# Designing a minibinder against an IclR family regulator

The target was a bacterial transcriptional regulator of the IclR family.

Target sequence: MKEGSVRAVERAKRILKTFTRDDYKLSLSEIAERSGLPVTTTLRLIRTLEELDLLKLNEDKTYSLGNQVYLLGSIAKAHFRPQQVIYPYMKTIRDQTKEAVSLYGVENEERVCFEHVESLLTMRCVMRVGDRAPLWAGAGGKALLAFLGEDAIEREIAKAHPITPTTIYKREELLRNLAEIRVLGYAISWGEREEGIFSIAVPIFDRHGKILFSFSVAGPATRFTEEIGMSLIPEIQRMCEEITMQL

Starting binder sequence: SRASREAERLAERLVKMLKPDPRKVPMLARRLVQIAESGDREYARMVLEALARRGKEGREVEEVVREALS

Structure prediction before any mutation:
């Protein structure tokens, strides 16, 4: 905990973060388990969060995120400058390729989807804002991980394991792949998270060279082939450089 | 070896990036220097050797990296 932090506020954040897209209703005991807080502490915080409309008590005695989270999130989204700058570029690539385009960042050592522009085709990659995945698998995550520094890379490599037959998870192979990504300025995945999906990703940096996001295009490998994906990389790299200058 | 084949593939891709835009030589050289200094020196050496065999663009990057590491 950082000096000057208010413990109750940090714990309230931990409680709110237990809710996910797939688990949007949680019991008291589930919240306590997921937040790592004692049940008595969790209950006290939940009651205050409910009074503030940050949590809502459902009829079945589960909790959901309250309406104030929606309202605050809408205000934040409307003023989230990086997403507003980047979205038109994402839409341009989606319109050109018809394939799904996603914007990923890092939160709590995970890949998080900050924006998604859906494919216009059938049999498409599905991704939703807020979805999380490991950093060490797939083009979107590895394009971030390659630039996070040695300590972060080592922690993520320690977690790596096979998800599909093509997942790169062995230490030496993953280290070389991340080094290759740093040199090339892009990442490729041949079904590392989901068989049959080809993806590319290009990192987006701030003006000081710090990694912020990855710009990813993904689709079924039978139509979004390596040749097609590779042909897009120079344009996407130019777009990412333009984005950096606007952030 | 597997690392050697990976180095050849990386060198091929770097040359493909350089042919339409030779102005990238300083940037790619800096990135390769970082690999040599921060990580697998043997892998970096394999990549440089592969670049030296891949025409003038590959030799230009290899020469800049070698000079920077001297």
């Amino acid at each position: 905990m950082k000096e000057g932090s208010v413990r109750a506020v940090e714990r309230a954040k931990r409680i709110l973060k237990t809710f996910t897209r797939d688990d949007y209703k949680l019991s008291l005991s589930e919240i306590a388990e997921r937040s790592g807080l004692p049940v008595t502490t969790t209950l006290r915080l939940i009651r205050t969060l409910e009074e503030l409309d940050l949590l809502k008590l459902n009829e079945d005695k589960t909790y959901s995120l309250g309406n104030q989270v929606y309202l605050l999130g809408s205000i934040a989204k409307a003023h989230f400058r990086p997403q507003q700058v980047i979205y038109p570029y994402m839409k341009t690539i989606r319109d050109q390729t018809k394939e799904a385009v996603s914007l990923y960042g890092v939160e709590n050592e995970e890949r998080v989807c900050f924006e998604h522009v859906e494919s216009l085709l059938t049999m498409r990659c599905v991704m939703r804002v807020g979805d999380r995945a490991p950093l060490w698998a797939g083009a979107g995550g590895k394009a971030l991980l390659a630039f996070l520094g040695e300590d972060a890379i080592e922690r993520e490599i320690a977690k790596a394991h096979p998800i599909t037959p093509t997942t790169i998870y062995k230490r030496e192979e993953l280290l070389r792949n991340l080094a290759e990504i740093r040199v090339l300025g892009y990442a490729i995945s041949w079904g590392e998270r989901e068989e049959g999906i080809f993806s590319i990703a290009v990192p987006i940096f701030d003006r000081h060279g710090k990694i912020l996001f990855s710009f990813s295009v993904a689709g079924p490998a039978t139509r979004f082939t390596e040749e097609i994906g590779m042909s897009l990389i120079p344009e996407i790299q130019r777009m990412c450089e333009e984005i950096t200058m606007q952030l | 070896s597997r690392a050697s084949r990976e180095a050849e593939r990386l060198a091929e891709r770097l040359v493909k990036m350089l042919k339409p835009d030779p102005r990238k030589v300083p940037m790619l050289a800096r990135r390769l220097v970082q690999i040599a200094e921060s990580g697998d020196r043997e892998y970096a050496r394999m990549v440089l050797e592969a670049l030296a065999r891949r025409g003038k663009e590959g030799r230009e990057v290899e020469e800049v990296v070698r000079e920077a590491l001297s």

All structures and effects on binding described here were predicted by computer, and none was measured.

## Helices 1 and 2 along the target's R176–L184 stretch

The first step, L10→H in binder helix 1, was predicted to be deleterious relative to the starting baseline. Leucine had rested against the target's E180 and L184, whereas the histidine variant could not be placed reliably. A polar ring was probably a poor partner for L184 and the hydrocarbon part of E180.

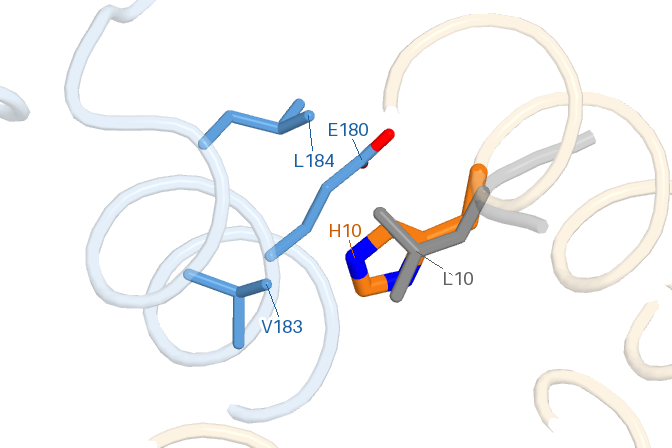
L10→H near target E180, V183 and L184, with the old side chain in gray, the new one in orange and target residues in blue. Each close-up shows one of several predicted models, with close polar atoms joined by dashes; the discussion ignores those that don't recur across predictions.

A3→S, also in helix 1, came out neutral in the prediction. Alanine had touched the target's R176, and serine hydrogen-bonded to it, while binder D40 gained a salt bridge to the same arginine. The cost of shedding water may have offset these polar contacts. The baseline kept alanine.

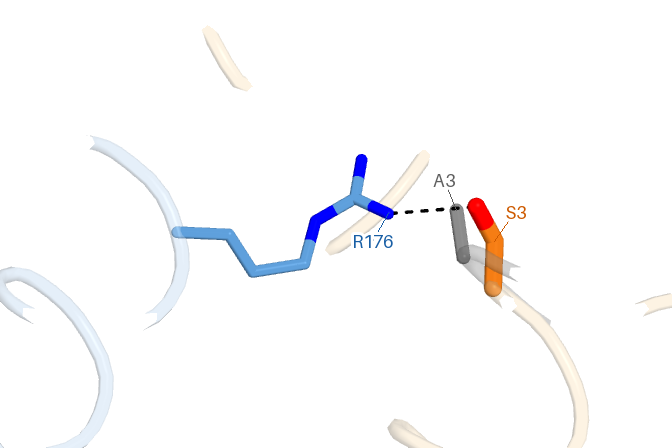
A3→S beside target R176.

In helix 2, S38→R was predicted to be strongly beneficial and entered the baseline. Serine had made no lasting contact, but arginine lay against the target's R182 despite their shared positive charge. Arginines can stack their flat ends, so the added contact may have outweighed the repulsion.

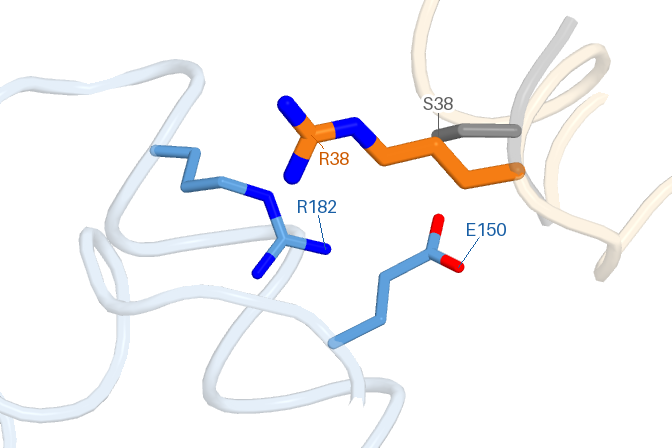
S38→R with target E150 and R182.

The prediction for S4→D was neutral, and the edit was dropped. Neither residue at this helix 1 position engaged the target consistently, which plausibly left the new charge little to act on.

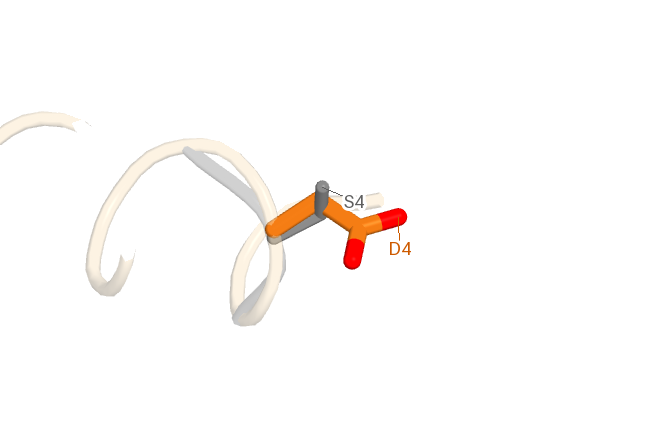
S4→D, with no target residue near enough to draw.

## The surface around target E180, V183 and L184

L10→M was predicted to be strongly deleterious, so leucine stayed. In place of leucine's fit against the target's E180 and L184, there was no dependable model of the complex. Since methionine is also nonpolar, its shape or greater flexibility may have been the problem.

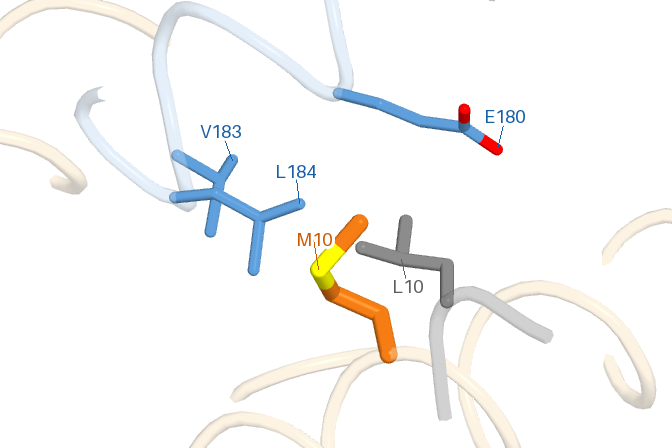
L10→M with target E180, V183 and L184.

At the same position, L10→F was predicted to be beneficial and was carried forward. Phenylalanine kept the contacts with target E180 and L184 and added V183, suggesting that a rigid, nonpolar ring covered this patch more fully.

Elsewhere, binder Y43 gained a hydrogen bond to target E180, and binder E6 came near the like-charged E173 and E180. The binder's A3 and L14 lost touch with target R176 and V183, respectively, and its R13 lost a salt bridge to E180.

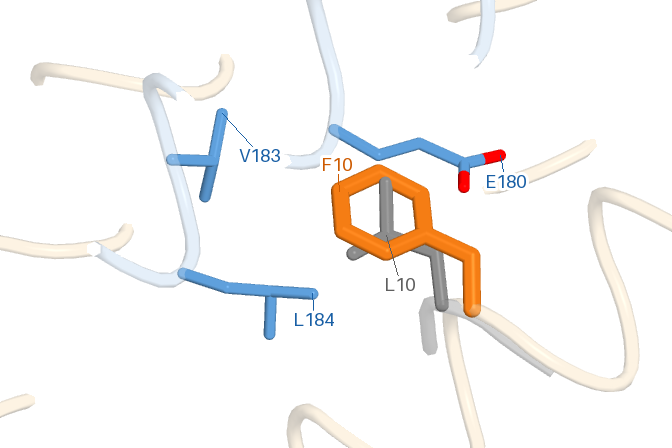
L10→F with target E180, V183 and L184.

Y43→F in helix 3 had a strongly deleterious predicted effect and was discarded. Tyrosine had leaned on the target's R176 and hydrogen-bonded to E180. Phenylalanine touched both but lacked the hydroxyl, making that hydrogen bond the likely loss that mattered. Binder E6 also settled against target R176 and E180, while both it and binder R2 drew away from target E173.

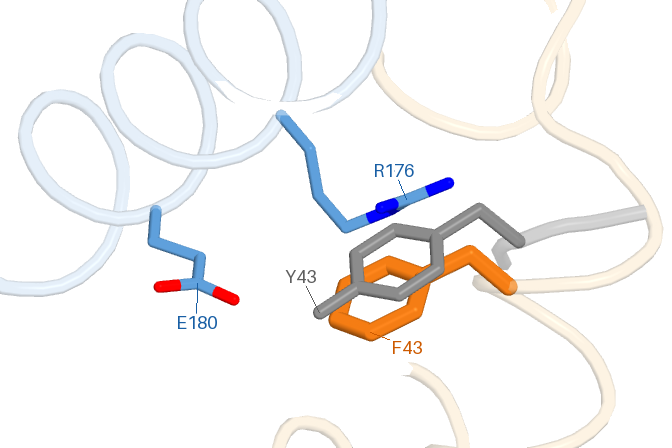
Y43→F with target R176 and E180.

The next step, L28→V in helix 2, was predicted to be deleterious, leaving the baseline unchanged. Both side chains only grazed the target's V183. With valine, however, binder L32 and I35 lost contact with V183, and binder R2 with target E173. A shorter, β-branched residue is less comfortable in a helix and may have shifted its neighbours.

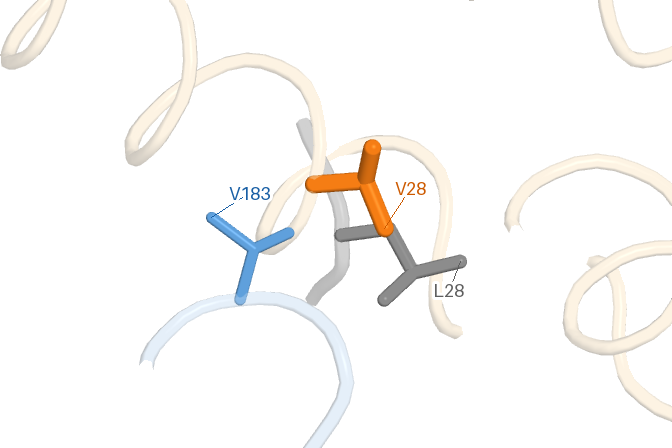
L28→V near target V183.

For M17→I in helix 1, the prediction was strongly deleterious, and methionine was retained. Either residue touched the target's L184, but in the variant binder L32 left target V183 and binder E6 moved away from target E180. Branching near the backbone may have disturbed the fit, although these contacts did not explain the size of the effect.

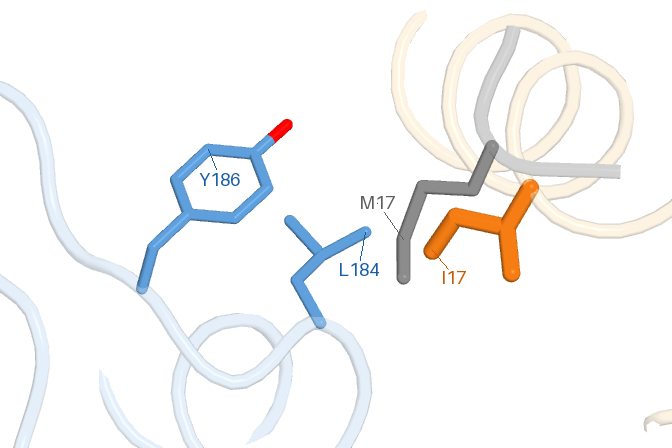
M17→I with target L184 and Y186.

F10→Y was predicted to be strongly deleterious and was not kept. Phenylalanine had covered the target's E180, V183 and L184, while the tyrosine variant had no trustworthy binding geometry. The extra hydroxyl may have been crowded or buried without a partner. Together with histidine, this suggested that the site disfavored polar rings.

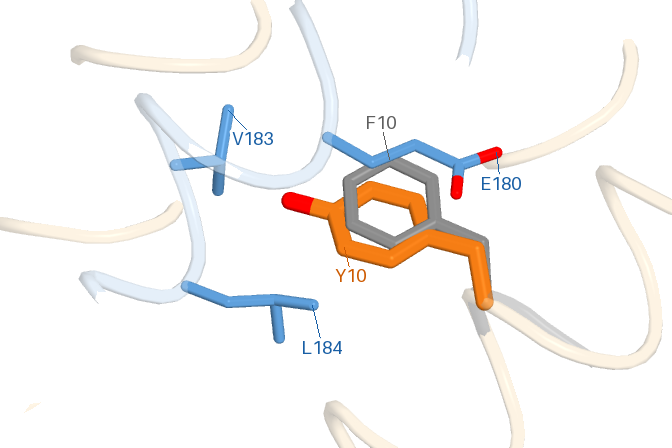
F10→Y laid onto the earlier design's pose, with target E180, V183 and L184.

## The charged patch at target E173, R176 and E180

Reversing a helix 1 charge with E6→R was predicted to be beneficial, and this variant became the baseline. Glutamate had formed a salt bridge with the target's R176 but sat close to its acidic E173 and E180. Arginine bridged to both acids and lay along E180, apparently turning repulsion into attraction.

Target R176 now paired with binder D40 and E42, although E42 also came near the target's like-charged E172. Binder R2 lost its close contact with target E173.

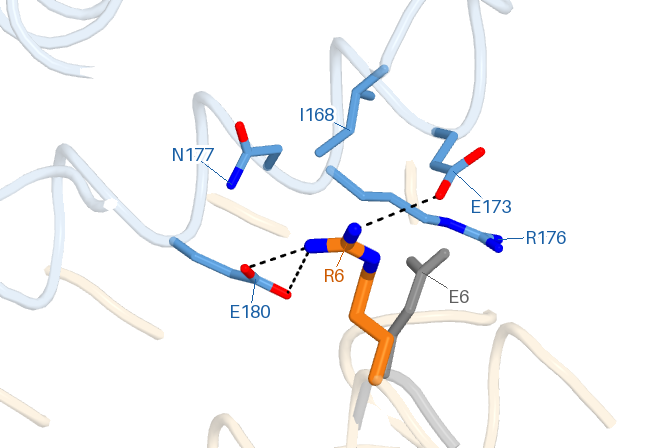
E6→R with target I168, E173, R176, N177 and E180.

Repeated on this baseline, Y43→F was again predicted to be strongly deleterious. Tyrosine had contacted the target's R176 and E180 and hydrogen-bonded to the latter, and without its hydroxyl the binder's placement became uncertain. The new salt bridge from binder R6 to E180 seemingly could not substitute, and tyrosine stayed.

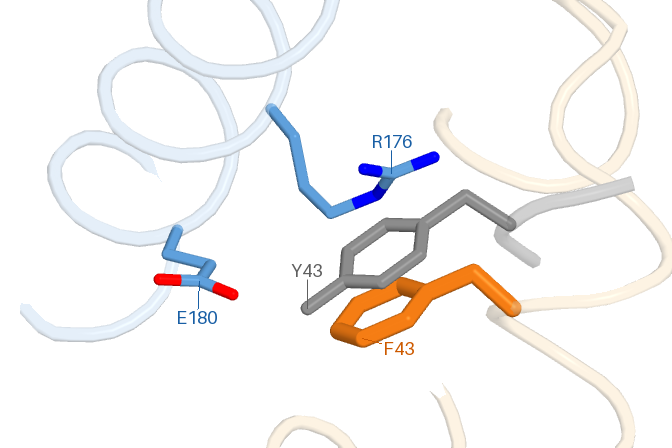
Y43→F alongside target R176 and E180.

## Helices 2 and 3 and their connecting loop

A44→L in helix 3 joined the baseline with a beneficial predicted effect. Neither residue made steady contact with the target. Binder L28, however, now sat against target V183, and binder E42 lost both its salt bridge to target R176 and its proximity to target E172. Leucine may have adjusted the packing between the binder's helices, but the contacts offered no direct explanation.

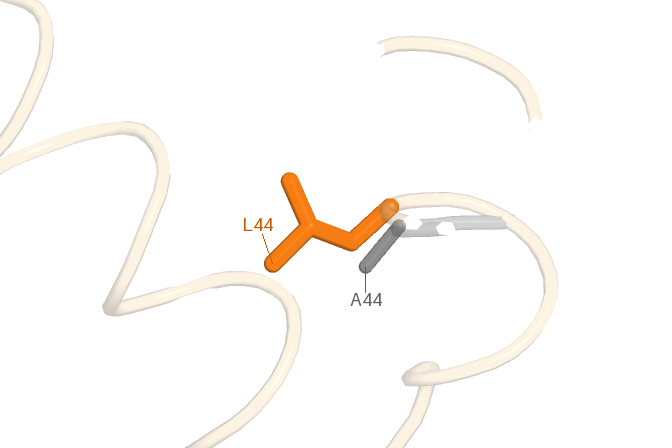
A44→L, with no target residue close enough to show.

In helix 2, I35→M was predicted to be deleterious and was set aside. Isoleucine had pressed on the target's V183, whereas methionine reached A179 instead. Binder L28 also lost V183, and a new close contact between binder D40 and target R176 apparently did not make up for the thinner coverage of that valine.

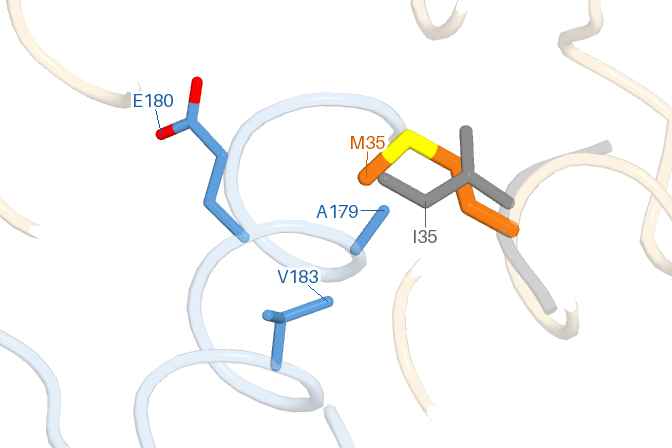
I35→M with target A179, E180 and V183.

The loop edit D40→I was strongly deleterious in the prediction, so aspartate remained. It had formed a salt bridge with the target's R176, and the isoleucine variant yielded no reliable complex. Losing the charge was one likely cause, and a bulky, branched residue may also have strained the turn.

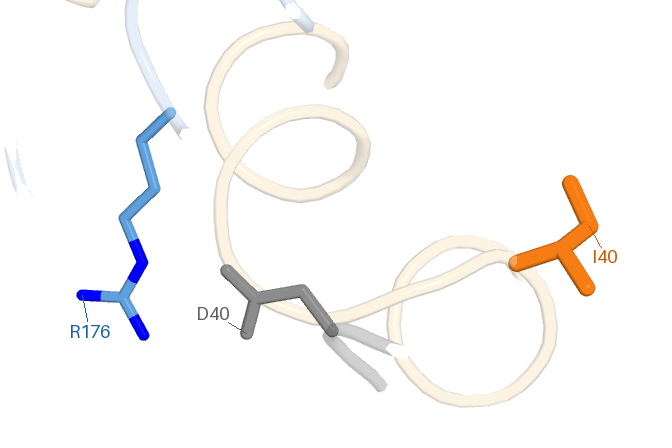
D40→I laid onto the earlier design's pose, with target R176.

## The interface as a whole

The best design combined S38→R, L10→F, E6→R and A44→L. Together these edits were predicted to be strongly beneficial relative to the start, and the interface was modelled with confidence.

Final binder sequence: SRASRRAERFAERLVKMLKPDPRKVPMLARRLVQIAERGDREYLRMVLEALARRGKEGREVEEVVREALS

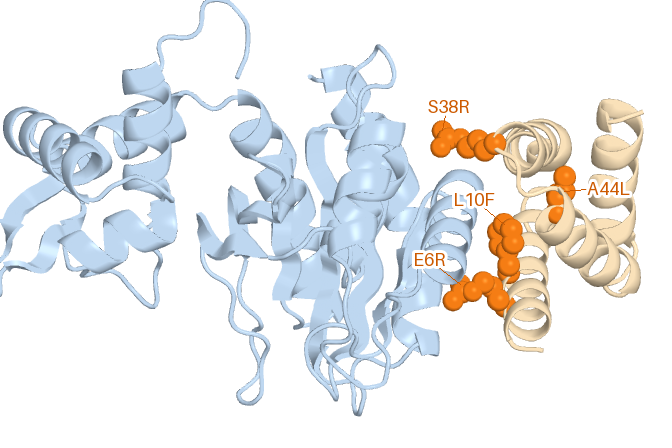
The final complex, with the target in pale blue, the binder in pale orange and side chains that differ from the start as orange spheres.

The predictions favored close nonpolar coverage of the target's V183 and L184. Binder F10 spanned both, with L14 and M17 on L184, and L28, L32 and I35 on V183. Binder R31 hydrogen-bonded to the backbone of V183, while binder R13 lay against target L184, I188 and W190 and paired with E226, though neither arginine was varied.

Around that core, the predictions preferred arginine at binder position 6 for target E173 and E180, aspartate at 40 for target R176, and tyrosine at 43 for its hydrogen bond to E180. They also favored arginine at 38 against target R182, and leucine at 44, probably as indirect support.

The binder changes to avoid, by these predictions, were a polar ring or methionine at 10, loss of the hydroxyl at 43, and isoleucine in place of the acid at 40. Even the conservative-looking M17→I, L28→V and I35→M were disfavored, suggesting that side-chain shape mattered here along with hydrophobicity.